Designing a nanobody against a colicin D immunity protein domain

The target is a colicin D immunity protein domain-containing protein from Pseudomonadota, possibly just one domain of it: MSSIEWLEPYILLVTQFVVGEVTAGQFEASYMDMFKNESREIPDDIYDVLNDLFSDVDAYCGDPDLRGDEDLDELTLLSRAKEALRKLT

The binder is a 120-residue nanobody that starts as: QVQLQESGGGLVQPGGSLRLSCAASGFTLDDYLMSWVRQAPGEGREWVSSIIEKRGLAYYADSVKGRFTIARDNVKNTLYLLMDSLKSDDTAVYYCARLDLGDPSSPFSWGQGTQVTVSS

The predicted pose of the binder on its target:
Amino acid sequence: MSSIEWLEPYILLVTQFVVGEVTAGQFEASYMDMFKNESREIPDDIYDVLNDLFSDVDAYCGDPDLRGDEDLDELTLLSRAKEALRKLT
Amino acid sequence: QVQLQESGGGLVQPGGSLRLSCAASGFTLDDYLMSWVRQAPGEGREWVSSIIEKRGLAYYADSVKGRFTIARDNVKNTLYLLMDSLKSDDTAVYYCARLDLGDPSSPFSWGQGTQVTVSS
């Protein structure tokens, strides 16, 4: 059996966003909560993927009127989520 | 060329079972994220289930969890949806869909769909 059962909630949440089951706003809220509450020891290579995605989620701004040059729109966040999912699977 | 061809739909009574198939050609199933998506009359498309390329791990919408099983046969290059305990709310056209995770800009590729009708 896989030693990565703790990783499955992240893979599930990212998959739900990629396939359109959850909105970008729902994904943002859930991912931020999950990663901020993570207390387990995560291998460095996997932590880097999750942390890079956290940075992307943190940079996401759904309101084009408030979005600055360093903020991500929904399509860019979606692209980053697909890349994270590829790296985790 | 990429092709997805669904089959196995039909008319079934509530509580019944069906197995949908999606024959894939032009690509290898386990290189992609494969999904089942359904669309009821007058509604938008609703995600049903996905199977992730490398690990083969399956994920389900809450509305079908425990009743539906996604599976793939890499020898036949065919994706399946095993549906049990069918309800009238499951009536829809069911589509097989492919997503390339290695190309963030690529859209889903879709089949033509197969009709599932659950009626007493």

The site is mostly helical. The target offers hydrophobic side chains at Ile4, Ile11, Leu12, Val18, Val19 and Leu85, alongside polar Thr15, Ser79 and Thr89 and charged Glu8, Lys82 and Arg86. The starting nanobody meets it with two binding loops, CDR2 and CDR3, and with its framework residue Trp47. Numbering runs sequentially along each chain and follows no antibody scheme.

All structures and binding outcomes here are computer predictions, not measurements. Each mutant is built from and compared with the best binder so far, called the parent sequence.

We begin with Leu33→Phe in CDR1 and Ile52→Phe in CDR2. Their predicted effect on binding is favorable. Leu33 only grazes the target, whereas Phe33 rests against target Val19 and Leu85. Phe52 keeps the old contact with target Thr89 and adds Ile11 and Leu85. The larger rings probably cover the hydrophobic surface better, though their contributions cannot be separated. Elsewhere, binder Lys65 gains a salt bridge to target Glu8. Both mutations enter the parent sequence.

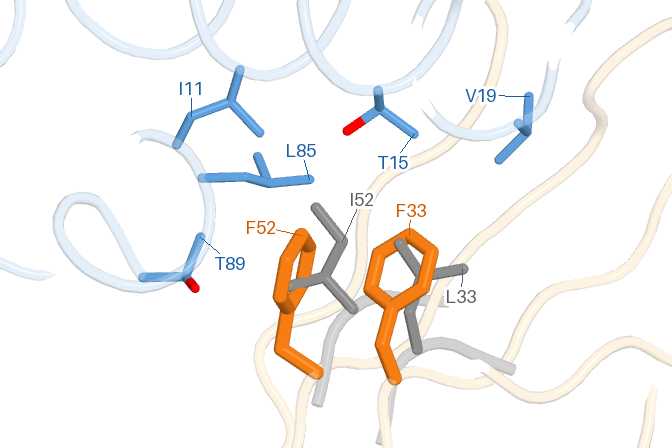
Ile52→Phe and Leu33→Phe, with old side chains in gray, new ones in orange, and target Ile11, Thr15, Val19, Leu85 and Thr89 in blue. The close-ups each come from a single predicted structure, whose polar contacts are dashed; the description keeps to bonds found in a majority of the models.

Next come Pro104→Glu and Ser106→Lys in CDR3. Basically, they push predicted binding far downward. In the parent sequence both positions hydrogen-bond through their backbones to target Lys82, and the proline lies against target Ser79 and Glu83. The mutant cannot be placed reliably, so we can only suspect a loosened loop or repulsion between the lysines.

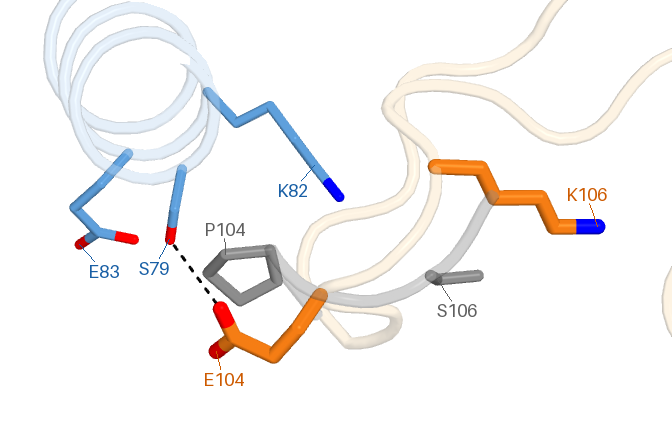
Pro104→Glu and Ser106→Lys beside target Ser79, Lys82 and Glu83.

With Leu99→Ile, Ser106→Ala and Phe108→Ile, all in CDR3, the binder is predicted to outperform the parent sequence by a wide margin. Position 99 moves from target Lys82 to Val18, Ala106 keeps the backbone bond to target Lys82, and Ile108 only brushes the target valines that Phe108 pressed against. Binder Val37 now meets target Val19, which binder Phe33 releases, and binder Pro104 settles against target Lys82. The loop may simply seat better. All three mutations are carried forward.

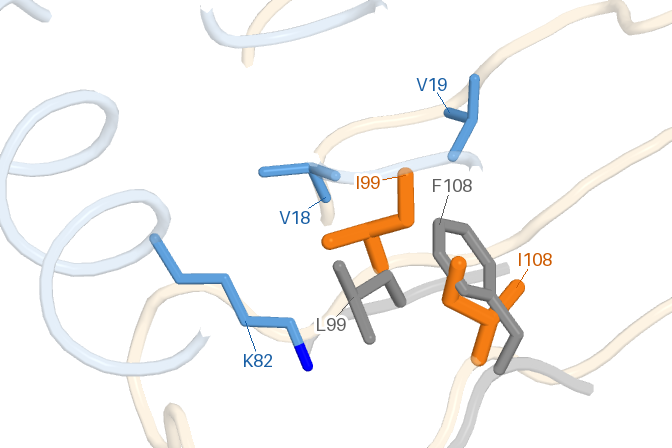
Leu99→Ile and Phe108→Ile with target Val18, Val19 and Lys82.

For Glu53→Pro and Ala58→Thr in CDR2, the computed effect on binding is essentially nil. Neither position holds a lasting contact with the target before or after, which probably explains the indifference. The parent sequence stays.

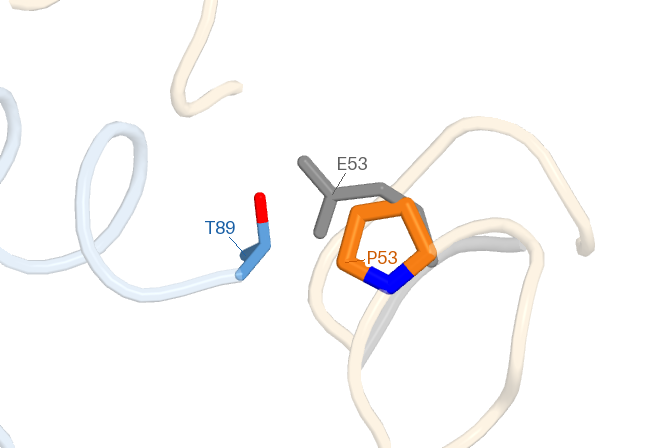
Glu53→Pro shown with target Thr89.

Tyr59→Ser in CDR2 and Ile108→Pro in CDR3 send predicted binding sharply down. Tyr59 covers target Glu8, Ile11 and Leu12, while Ile108 touches the target only lightly. No trustworthy pose emerges for the mutant. Serine is presumably too small to replace the ring, and proline may also distort the loop.

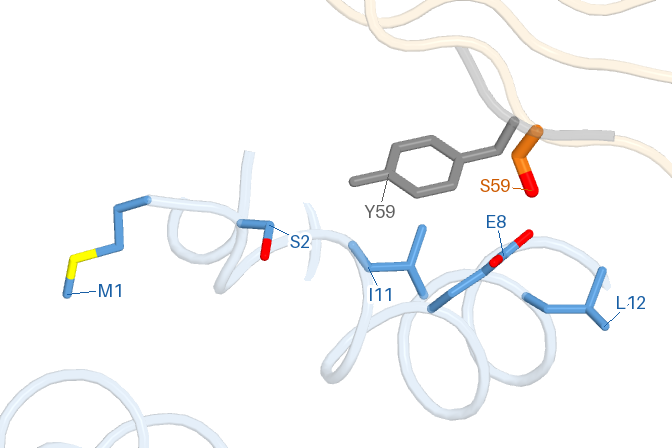
Tyr59→Ser near target Glu8, Ile11 and Leu12.

Take the same positions with Tyr59→Ile and Ile108→Leu: this binder is expected to underperform the parent sequence. Of the tyrosine's target partners, Ile59 keeps only Leu12. Leu108 gains packing against target Val19, and binder Leu57 against target Ile4, apparently without making up the loss. This suggests that position 59 needs breadth as well as hydrophobicity.

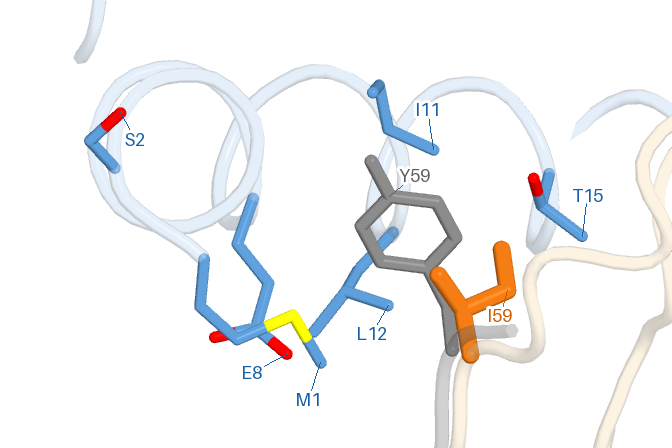
Tyr59→Ile near target Glu8, Ile11, Leu12 and Thr15.

The next mutant combines Glu53→Pro and Ala58→Ile with Gly102→Asp in CDR3, and its modelled effect on binding is negligible. Positions 53 and 58 still make no stable contact. Asp102 could in principle pair with target Arg86, but here it only skims that residue, as the glycine does. Nothing is kept.

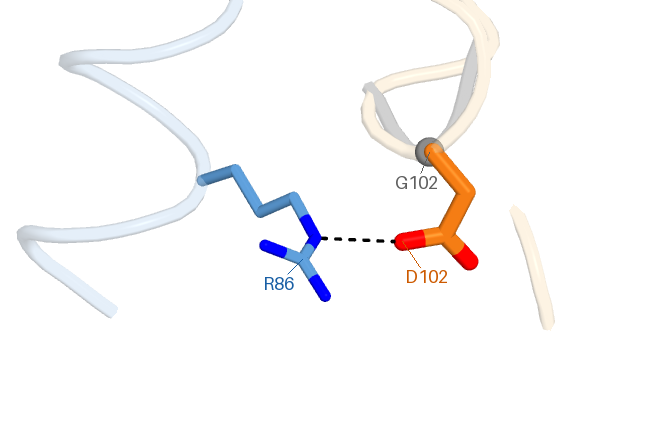
Gly102→Asp beside target Arg86.

Arg55→Gly and Ala58→Thr in CDR2 move predicted binding basically nowhere. Glycine gives up the arginine's hydrogen bond to the backbone of target Thr89, and position 58 remains out of contact. That bond seems to be worth little, as is common where water can substitute. The parent sequence is unchanged.

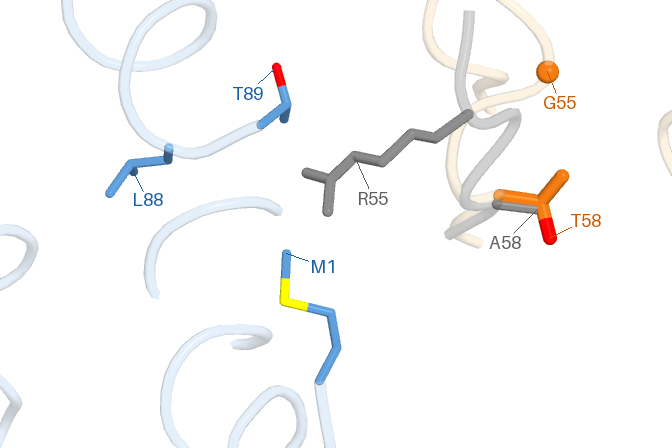
Arg55→Gly and Ala58→Thr with target Met1, Leu88 and Thr89.

Given Phe33→Glu, Leu101→Val and Ile108→Val, the binder is predicted to fall far short of the parent sequence. Phe33 normally lies against target Thr15 and Leu85, and Leu101, in CDR3, against target Lys82, Leu85 and Arg86. The mutant adopts a different pose in which none of the three new residues holds a contact. A charge facing hydrophobic surface and two shortened side chains could each contribute.

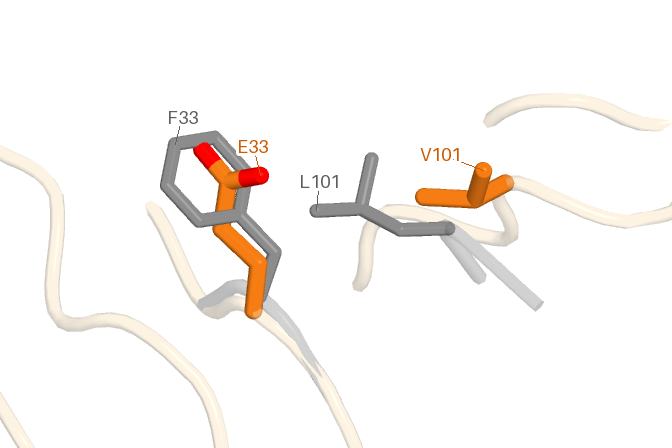
Leu101→Val and Phe33→Glu, with the old binder superimposed on the new pose.

For Phe33→Tyr with Arg55→Asn, the predicted effect on binding is favorable. Tyr33 preserves the ring's packing against target Thr15 and Leu85 and adds a hydrogen bond to that threonine. Asn55 loses the arginine's bond to target Thr89, while binder Tyr59 gains target Ile4 and binder Ile108 closes on target Val18. A hydroxyl finding a polar partner within a hydrophobic patch is a plausible cause, though it is not tested alone. Both mutations join the parent sequence.

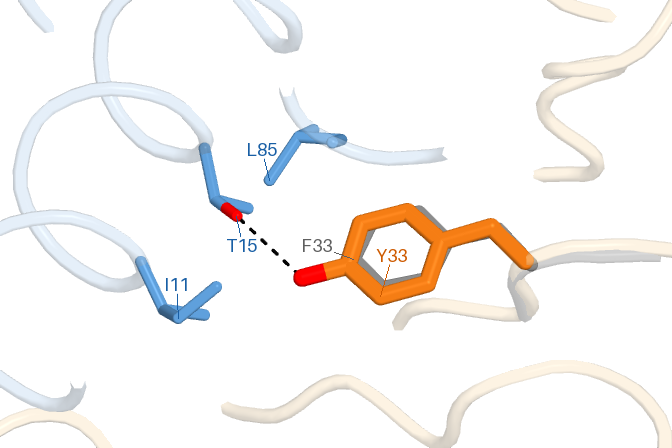
Phe33→Tyr among target Ile11, Thr15 and Leu85.

Phe52→Trp and Leu101→Trp drive computed binding steeply downward. Trp52 gains a hydrogen bond to the backbone of target Thr89 but leaves Leu85, and Trp101 trades target Lys82 for Thr89. Farther away, binder Trp47 loses target Val19, and the salt bridge to target Glu8 breaks. The two bulky rings may keep the rest of the interface from closing.

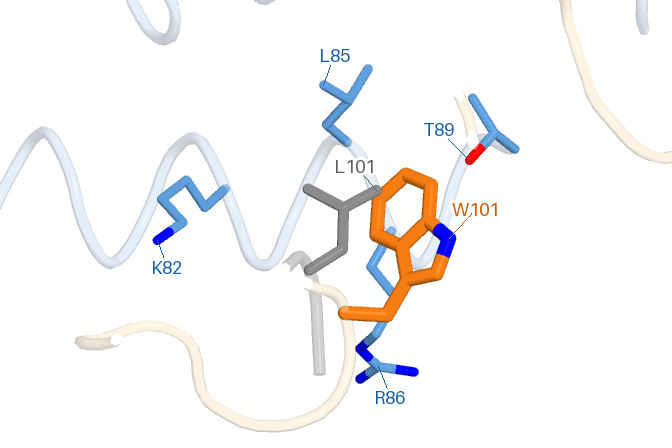
Leu101→Trp with target Lys82, Leu85, Arg86 and Thr89.

With Tyr33→Leu, Ser105→Asn and Ala106→Ser, the binder is expected to do worse than the parent sequence. Leu33 loses the hydrogen bond to target Thr15 and scarcely reaches target Leu85. Position 105 still grazes target Ser79, and position 106 keeps its backbone bond to target Lys82, so the missing ring is the likeliest explanation.

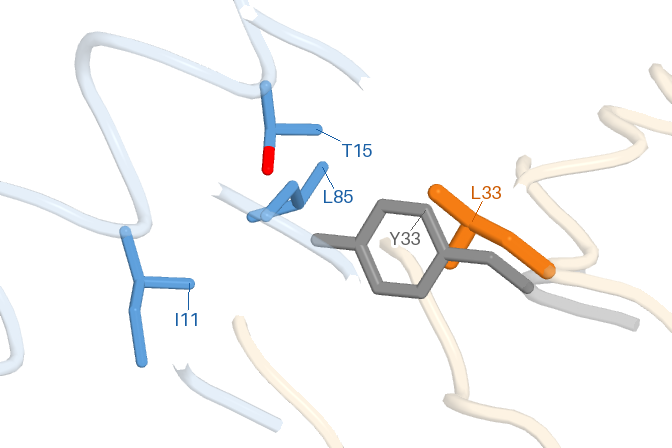
Tyr33→Leu among target Ile11, Thr15 and Leu85.

Now consider Tyr33→Gln, Asn55→Gly and Gly102→Asp, whose modelled effect on binding is unfavorable. Gln33 makes only glancing contact with target Thr15 and Leu85, and Gly55 has no steady partner. This time Asp102 does form a salt bridge with target Arg86, as does binder Glu53. The new charge pairs apparently cannot repay the loss of the tyrosine's packing and hydrogen bond.

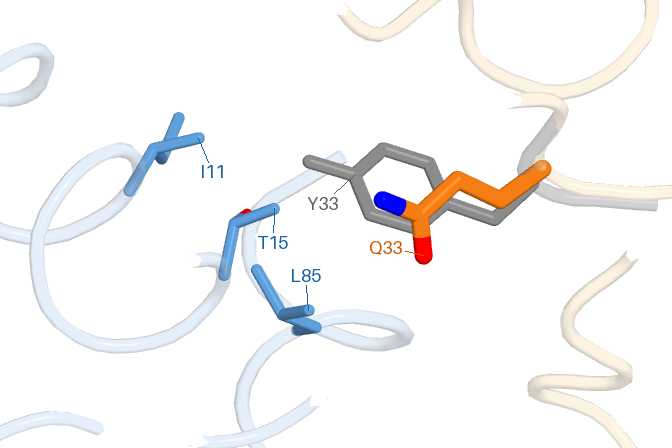
Tyr33→Gln among target Ile11, Thr15 and Leu85.

Asn55→Gln, Leu57→Val and Tyr59→Lys, all in CDR2, pull predicted binding a long way down. Asn55 and Leu57 only brush the target, but Tyr59 spreads across target Ile4, Glu8, Ile11 and Leu12. One might expect lysine to pair with that glutamate, yet the mutant has no dependable pose. A flexible, charged chain is probably a poor cover for the surrounding hydrophobic residues.

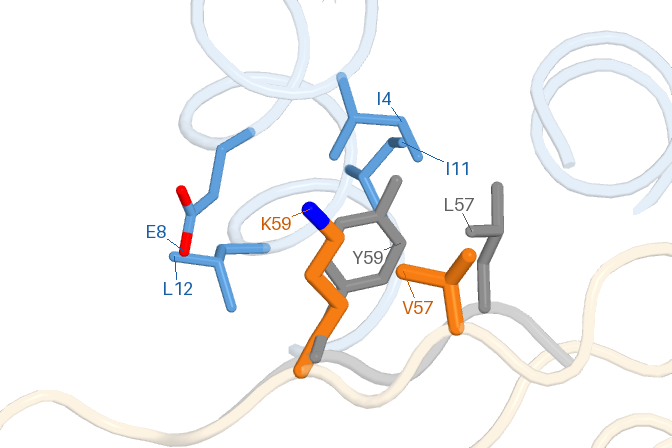
Tyr59→Lys and Leu57→Val with target Ile4, Glu8, Ile11 and Leu12.

Carrying Phe52→His and Ile99→Phe, the binder is predicted to trail the parent sequence badly. His52 hydrogen-bonds to the backbone of target Thr89 but abandons Ile11 and Leu85. Phe99 reaches beyond target Val18 to Thr15, Val19 and Leu85. However, the pose shifts, separating binder Trp47 from target Val19 and binder Leu101 from target Lys82. One residue can gain contacts while the interface as a whole suffers.

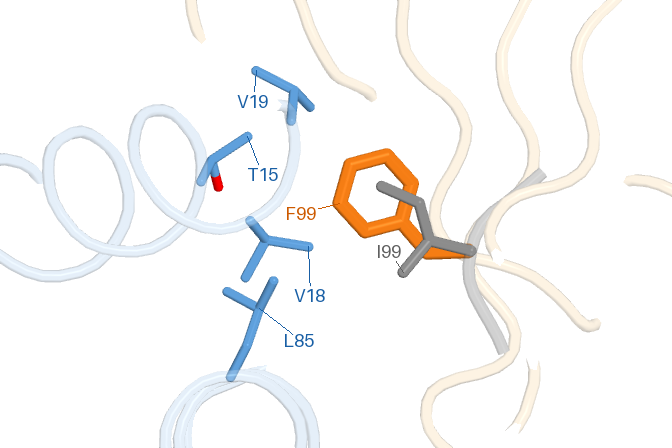
Ile99→Phe with target Thr15, Val18, Val19 and Leu85.

For Glu53→Asp, Asn55→Leu and Leu101→Tyr, the computed effect on binding is strongly unfavorable. Neither new CDR2 residue engages the target. Tyr101 keeps target Leu85 and Arg86 and hydrogen-bonds to Thr89, but it lets go of Lys82, as tryptophan does. Binder Phe52 also loses target Ile11. A large ring seems to fit position 101 poorly.

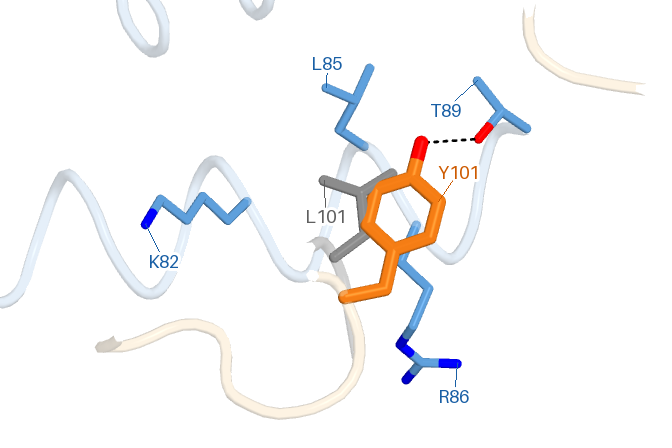
Leu101→Tyr with target Lys82, Leu85, Arg86 and Thr89.

Leu57→Tyr and Leu101→Asp push expected binding far downward. Tyr57 firms up a light contact with target Ile4. Asp101 stays against target Arg86 and adds a backbone hydrogen bond to it, but loses target Lys82 and Leu85 and forms no salt bridge. Despite the positive charges, this spot appears to prefer a hydrophobic partner; remember that lysine and arginine have long nonpolar stems.

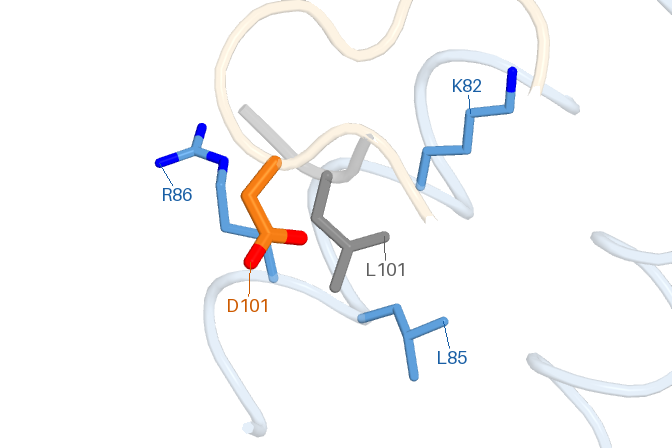
Leu101→Asp with target Lys82, Leu85 and Arg86.

With Glu53→Pro and Asn55→Gly, the binder is predicted to perform far below the parent sequence. Locally, only a faint touch on target Thr89 disappears, so these positions' own contacts do not explain the result. The pose shifts, and binder Tyr33 loses both its bond to target Thr15 and its packing against target Leu85. Proline at 53 and glycine at 55 are each tolerated in mutants of an earlier parent sequence, but together, in this one, they may reshape CDR2.

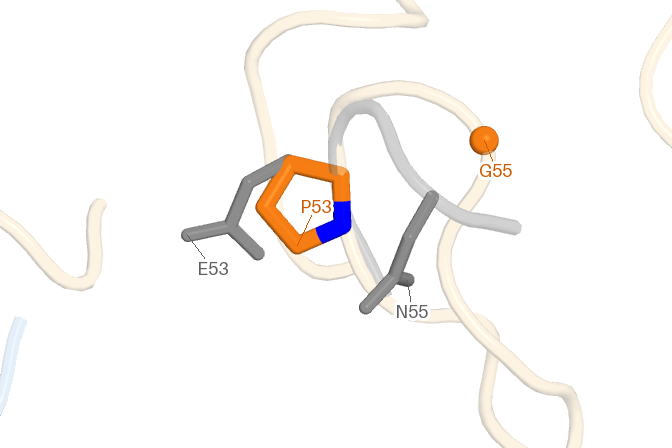
Asn55→Gly and Glu53→Pro, with the old binder superimposed on the new pose.

The best design overall therefore carries Leu33→Tyr, Ile52→Phe, Arg55→Asn, Leu99→Ile, Ser106→Ala and Phe108→Ile. Its interface is modelled with confidence, and its predicted binding is far better than that of the starting nanobody. Its sequence is: QVQLQESGGGLVQPGGSLRLSCAASGFTLDDYYMSWVRQAPGEGREWVSSIFEKNGLAYYADSVKGRFTIARDNVKNTLYLLMDSLKSDDTAVYYCARIDLGDPSAPISWGQGTQVTVSS

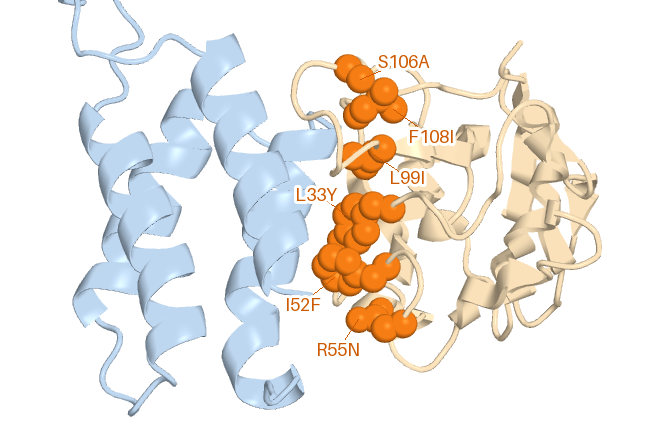
The final complex, with the target in pale blue, the binder in pale orange, and side chains that differ from the start as orange spheres.

What does this target want from a binder? Since the mutations come in groups, preferences at single positions are inferences. The predictions favor aromatic rings across the hydrophobic face: tyrosine at binder position 33, covering target Leu85 and bonding to Thr15; phenylalanine at 52, spanning target Ile11, Leu85 and Thr89; and tyrosine at 59, over target Ile4, Glu8, Ile11 and Leu12.

In CDR3 they favor moderate aliphatic side chains, with isoleucines at 99 and 108 against target Val18 and leucine at 101 among target Lys82, Leu85 and Arg86. Binder Pro104 and Ala106 hold target Lys82 through their backbones. The framework takes part too, with Val37 and Trp47 against target Val19 and Lys65 paired with target Glu8.

The predictions disfavor designs that remove the rings at binder positions 33 or 59, put tryptophan or histidine at 52, enlarge 99, or make 101 bulkier, shorter or charged. Positions 53, 55 and 58 tolerate some variation, but proline at 53 together with glycine at 55 is best avoided. Added hydrogen bonds and salt bridges accompany better predicted binding only when the hydrophobic packing is preserved.